# A minibinder on the strand edge of a bacterial tRNA methyltransferase

The surface covered by the binder consisted of an exposed β-strand, the loops around it and parts of nearby helices, with charged side chains scattered among nonpolar ones. It belonged to a bacterial tRNA (guanine-N(1)-)-methyltransferase C-terminal domain-containing protein, of which the sequence shown may be a single domain.

Target sequence: MTGSANLYLALIHHPVYNKRAEVIASAVSNLDLHDISRAAKTYSAQAFYVVTPLADQRELVRRIVSHWTQGAGASYNPDRRAALEIIRIVSSLDDAVDEISGKGGQGRPVMVVTDARAHPQSISYTELSEMLDSGRPFLLIFGTAWGLTREFIERADFVLAPIMGPTGYNHLSVRSAAAIILDRLLGRER

Starting minibinder, 66 residues: DWDDNAENYKGLYQVGQYDIRVNKKDEAFVRRDYDYDGDDDVSLEEAISFAKSLKPKKIILAKDLQ

The predicted pose of the binder on its target:
């Protein structure tokens, strides 16, 4: 089970909505880098792509990752080093798709977006978990800020059903959502 | 001068609780988004550093940040 799935993650910083539904670029959060990479490592994701068109943001991410993989952090925190080593930094979703496609000649990943809103064509966690058993590459895509734009979502092959609790409250941080989704897909007690 | 019309800007950005906008004259405006309910608060210094990275001709802070 663990290590058999061919799953990649991407965190998108543009194009995303702000609270007023205007299209923005968000800054990369250090909390997201650490918490999502640790969750991804826990479930043996192949890589975690941090996607932003802003070159200075990509350089900032490289410096943060280097601190934990090659700097003083690497000596004192080998478990954190292992998690951050799975981060990849790219300028666009297309760059991530190209890297995945070229690895071992495996071809284009199936693109699955997450969205807090329900969608009539959403797939369930059971359906996605079953598809993951195929060994095909899958790219699970998360938005920042107030979510991915509609046009961006339309590029995906599937939309994953939202996380729903009993109260209608649906305002999880992206790093919490990622951890819950990964456990539902790949956890031992799924 | 902060203008709420997004069409008057060539770039819109969110940096934690800060809303940053670049107008067509390459001036970067920084204001605190008091309605911000995200979980990635940053310092004003970080927000200004982000604005500088956009290479604006100048950075204009809202009055309550000065």

The structures and all effects on binding came from computation, so they are plausible estimates and not measurements.

In the starting model, the binder's first strand lay along the target, with the backbones of L12 and Q14 hydrogen-bonded to target A25, and that of Q14 also to A27. Binder Y13 and F50 met target L54, while an aspartate-rich binder loop faced target K19, W146 and R175. A script chose the mutations, all in the binder, and each variant was built on the running best and compared with it.

## The nonpolar patch and the acidic loop

The first variant combined Y13→H with D40→Y and was predicted to impair binding severely. Binder Y13 had rested against target A25 and L54. D40 had formed a salt bridge with target R175 and a hydrogen bond with S29, despite lying near the like-charged target D32. The variant could not be placed reliably, so its contacts were unknown. Histidine offers less nonpolar surface than tyrosine, and tyrosine cannot replace a carboxylate's charge, so either mutation could have been responsible.

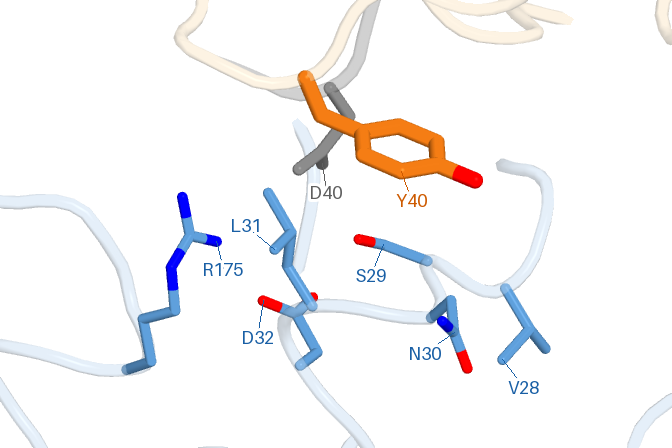
D40→Y overlaid on the earlier design's pose near target S29, L31, D32 and R175, with the old side chain gray, the new one orange and target residues blue. The close-ups each come from a single predicted structure, whose polar contacts are dashed; the discussion ignores those that don't recur across predictions.

With D4→P and F50→R, the modelled interaction became far weaker, and again no dependable arrangement emerged. Binder D4, in a loop, had only grazed target E22, whereas F50 had reached from the helix to target A27, L54 and Q57. Putting a charged group into that largely nonpolar setting seemed the likelier problem, although the proline was never tested separately.

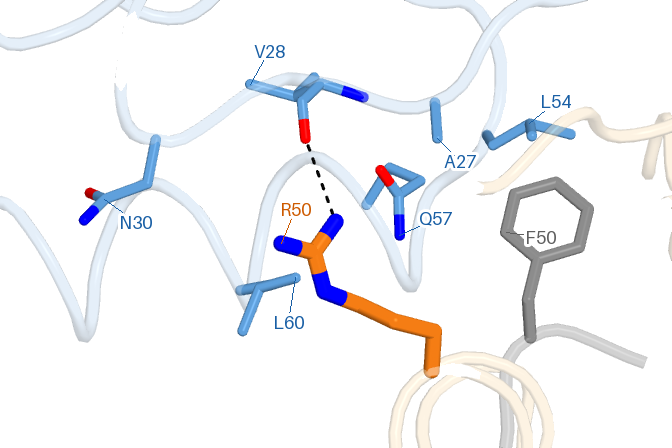
F50→R beside target A27, L54 and Q57.

## The charged rim and its neighboring loops

D19→E, on the binder's second strand, was expected to enhance affinity. The aspartate had made no consistent contact, but the glutamate formed a salt bridge with target R20. An extra methylene group apparently gave the same charge enough reach to find a partner. Elsewhere, binder Q14 lost its contact with target I24, and binder D35 its hydrogen bond to target K19. The variant became the running best.

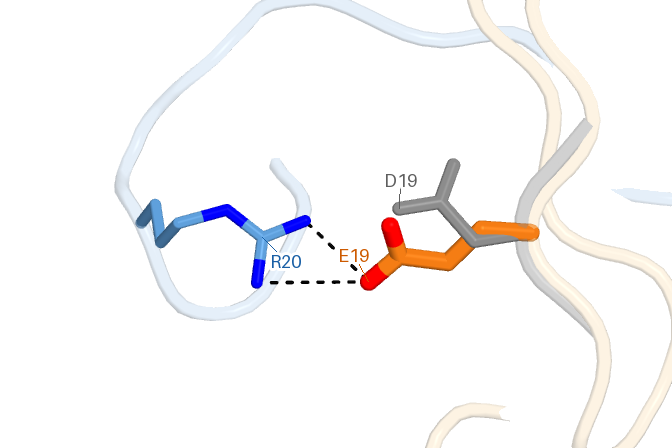
D19→E beside target R20.

The pair D1→E and A6→P was computed to be favorable, and both were carried forward. Neither residue at binder position 1 engaged the target consistently, and P6 touched target E22 as A6 had. Proline restricts the backbone and might have steadied this loop, but the contacts themselves did not account for the gain.

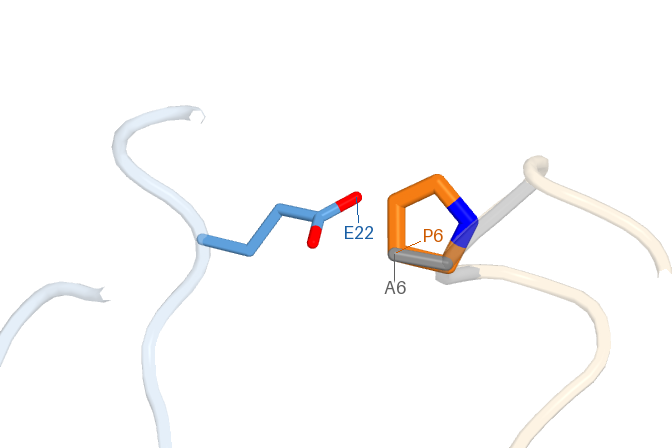
A6→P beside target E22.

Introducing R21→G and G38→K together made the modelled interaction stronger. Binder R21, on the second strand, had formed a salt bridge with target E22 while sitting close to the positive target R20, and glycine removed both the attraction and the repulsion. In the binder's acidic loop, G38 had made no lasting contact, whereas K38 lay against target A145 and W146, as suits a side chain with a long hydrocarbon stem. Binder Q14 also gained contact with W146, and binder D33 settled against target K19 in a salt bridge. The credit could not be divided between the mutations, and both entered the running best.

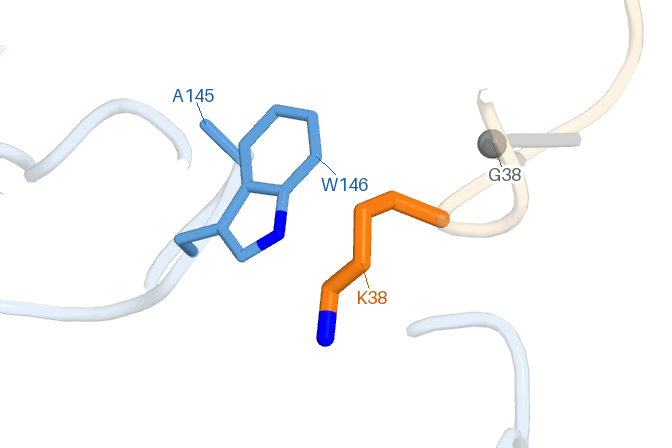
G38→K beside target A145 and W146.

## The strand edge and the loop over W146

V15→Y with D39→Y was expected to reduce affinity sharply. On the first strand, Y15 kept the valine's contact with target A27. Binder D39 had been salt-bridged to target R175, though close to target D32, and Y39 instead hydrogen-bonded to target W146. The binder shifted, losing the contacts of its Q14 with W146 and its K38 with A145, along with the salt bridge from its D35 to K19. Either the missing charge or the added bulk could have displaced it.

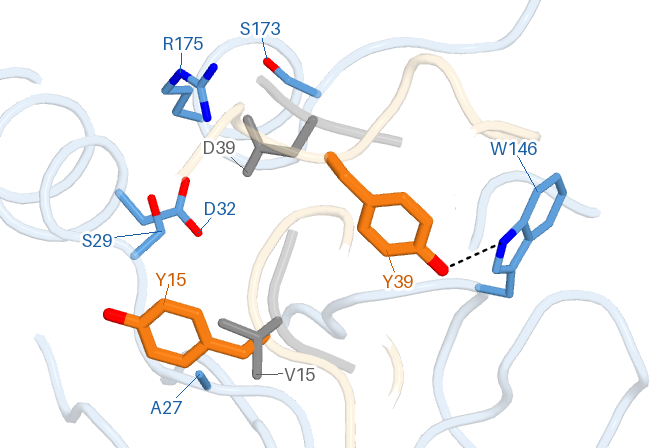
D39→Y and V15→Y among target A27, D32, W146 and R175.

When D39→Y was paired with D33→E, the result was computed to be highly unfavorable. The model gave no trustworthy placement for this variant. Binder D33 had fitted against target K19 and paired with its charge, and a longer glutamate might have disturbed that fit. However, both variants carrying Y39 fared badly, which cast suspicion on the loss of the bridge to target R175 without proving it the cause.

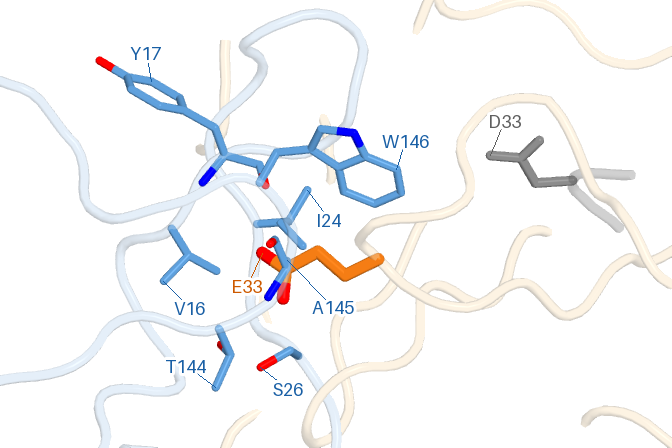
D33→E overlaid on the earlier design's pose near target Y17, I24, S26 and W146.

A large loss of predicted affinity followed L12→Y and K38→L. Binder Y12 retained the leucine's contacts with target E22 and I24 and its backbone hydrogen bond to A25, while L38 still lay against target A145 and W146. Only the contact between binder P6 and target E22 disappeared, which explained little of so large an effect. The tyrosine might have been too bulky for the strand edge, or lysine's charge might have been useful within such an acidic loop.

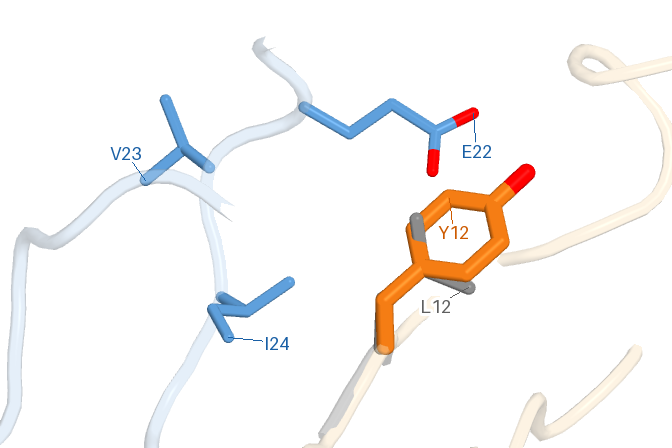
L12→Y beside target E22, V23 and I24.

P6→S and K38→Y were predicted to impair binding. Serine kept the proline's contact with target E22, and tyrosine kept the lysine's contacts with target A145 and W146. Nearby, however, binder Q14 came away from W146, and binder D33 no longer nestled against target K19. The rigid ring may have rearranged its surroundings, although a more flexible backbone at position 6 could also have contributed.

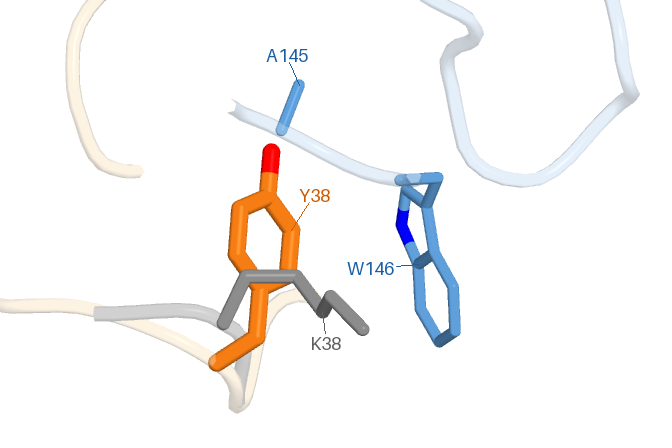
K38→Y beside target A145 and W146.

The modelled interaction grew weaker with E19→D and K38→G, which restored two starting residues. Binder D19 failed to reach target R20, and G38 left target A145 and W146. Binder Q14 lost W146 and binder D33 lost target K19, although binder D40 regained its hydrogen bond to target S29. Because G21 was still present, that glycine alone seemed insufficient to sustain the Q14 and D33 contacts. The cost of reverting position 38 could not be separated from that of reverting position 19.

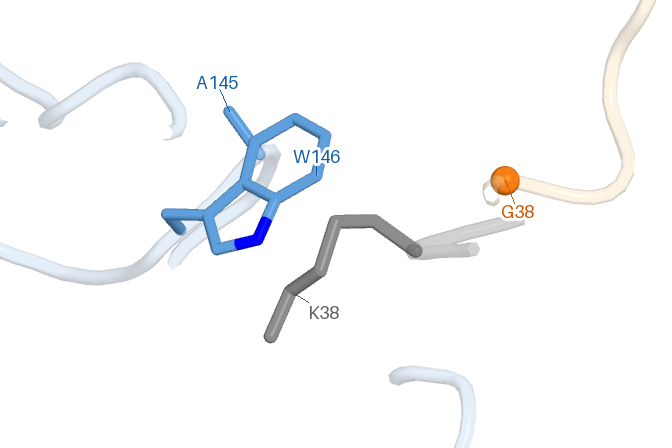
K38→G beside target A145 and W146.

## Around R175, W146 and D56

The single mutation D40→E was computed to be strongly unfavorable. In the running best, binder D40 sat against target L31 and formed a salt bridge with R175, but the glutamate variant had no reliable position on the target. Since the charge was unchanged, side-chain length and geometry were the likely issue. The same extension that had helped at binder position 19 apparently did not fit here.

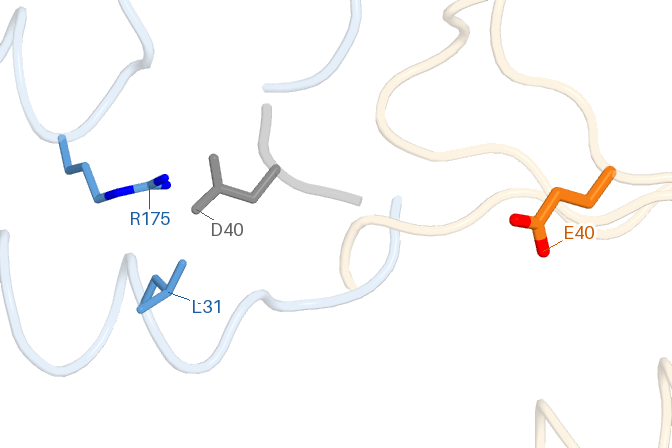
D40→E overlaid on the earlier design's pose near target L31 and R175.

Combining K38→Y with K55→P was expected to reduce affinity. Binder K55, in a loop after the helix, had formed a salt bridge with target D56, which proline could not maintain. Y38 again covered target A145 and W146, and again the contacts of binder Q14 with W146 and binder D33 with K19 were diminished or lost. Binder Y36 also left W146, while binder D35 gained a close contact with target K19. The recurring losses suggested that tyrosine at position 38 disturbed its neighbors, though the broken salt bridge could have added to the cost.

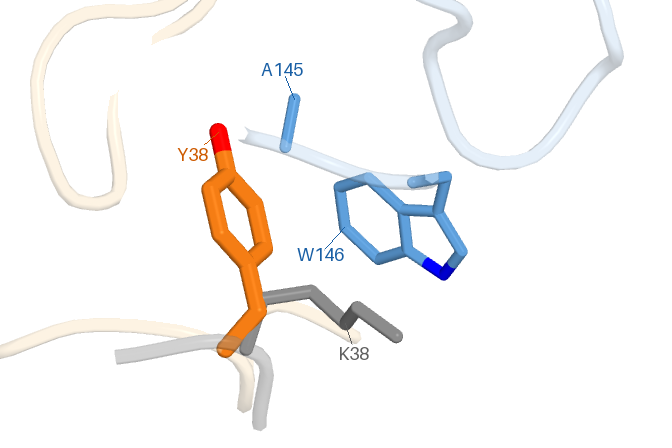
K38→Y beside target A145 and W146.

Q14→W and D35→W made the modelled interaction much weaker. Binder W14 preserved the backbone hydrogen bonds to target A25 and A27 and the contact with W146, and it added contact with I24. In the loop, W35 merely brushed target K19, where D35 had formed a salt bridge. Extra nonpolar surface evidently did not compensate for the lost charge pair, for possible crowding by the large rings, or for both.

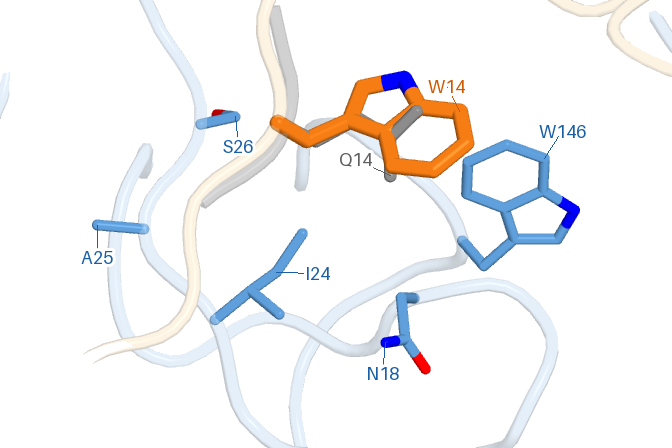
Q14→W among target I24, A25, S26 and W146.

The variant carrying D39→E and D40→Q was predicted to bind far less well, and its placement was too uncertain to assign contacts. Both binder aspartates had formed salt bridges with target R175. The mutations lengthened both side chains and removed the charge at position 40. Together with the result for D40→E, this suggested that the site called for a short acid at 40, while leaving open whether glutamate alone would be tolerated at 39.

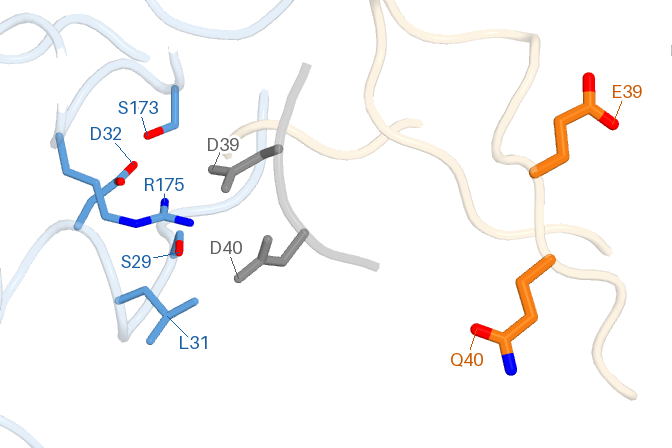
D39→E and D40→Q overlaid on the earlier design's pose near target L31, D32 and R175.

## The helix and the margins of the site

S53→M left predicted affinity about the same. On the binder's helix, serine had touched target D56, and methionine extended the contact to Q57. A nonpolar side chain probably had little to gain from these polar partners, and the mutation was not kept.

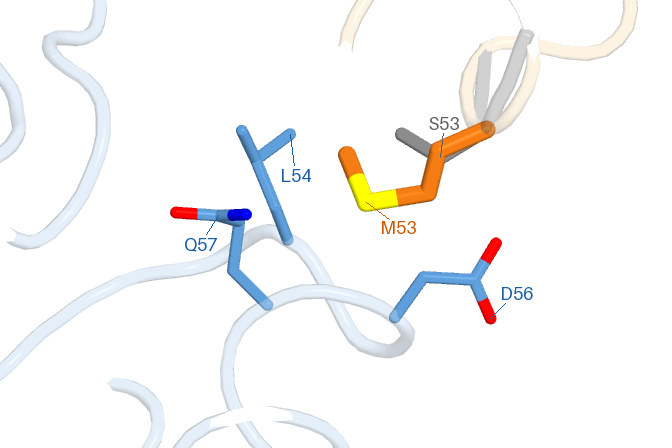
S53→M beside target L54, D56 and Q57.

V15→L with D37→N was computed to be roughly neutral. Binder L15 met target A27 as valine had. In the loop, binder D37 by then only skimmed target Y169 and H171, whereas N37 hydrogen-bonded to Y169. Both positions seemed to accept conservative changes, unless opposing effects cancelled, and the running best stayed as it was.

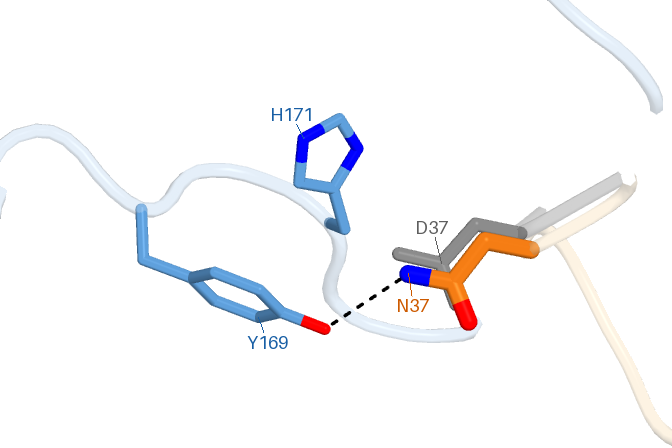
D37→N beside target Y169 and H171.

After S53→N, the modelled interaction was essentially unchanged, and the mutation was not adopted. Asparagine touched target D56 just as serine had. With three different side chains performing alike, binder position 53 appeared to be a permissive edge of the interface.

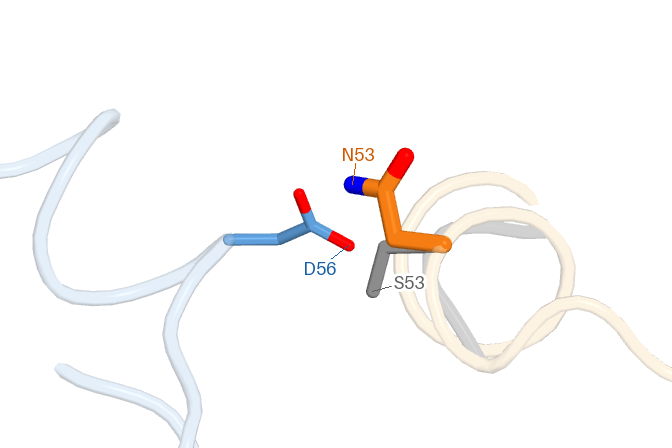
S53→N beside target D56.

## The interface as a whole

The best design overall carried D1→E, A6→P, D19→E, R21→G and G38→K. It was predicted to bind far better than the starting design, and its interface was modelled with confidence.

Final sequence: EWDDNPENYKGLYQVGQYEIGVNKKDEAFVRRDYDYDKDDDVSLEEAISFAKSLKPKKIILAKDLQ

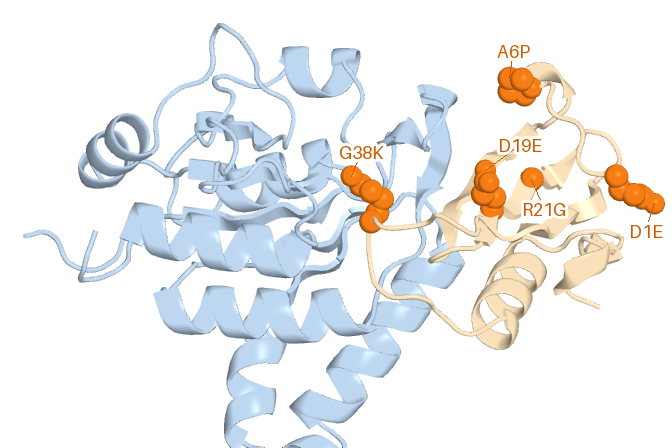
The whole final complex, with the target pale blue, the binder pale orange and the side chains that differ from the start shown as orange spheres.

The predictions favored a binder whose first strand paired, through the backbone at positions 12 and 14, with target A25 and A27. Aromatic Y13 and F50 covered the patch around target L54. Variants that put large rings at binder positions 12, 14 or 15, or more polar residues at 13 or 50, all fared badly, although each carried a second mutation.

Around that strand, the models favored acids matched in length to the target's basic residues: a glutamate at binder position 19 to reach R20, aspartates at 33 and 35 for K19, and aspartates at 39 and 40 for R175. The evidence was cleanest at 19 and 40, where single mutations showed opposite length preferences. Lysine was the preferred residue at binder position 38, against target A145 and W146, and the best design also had proline at 6, glycine at 21 and a lysine at 55 paired with target D56, though none of these was tested alone. Binder position 53, and probably 37, allowed some freedom. The main things to avoid, by these predictions, were lengthening D40 and trading the loop's salt bridges for aromatic bulk.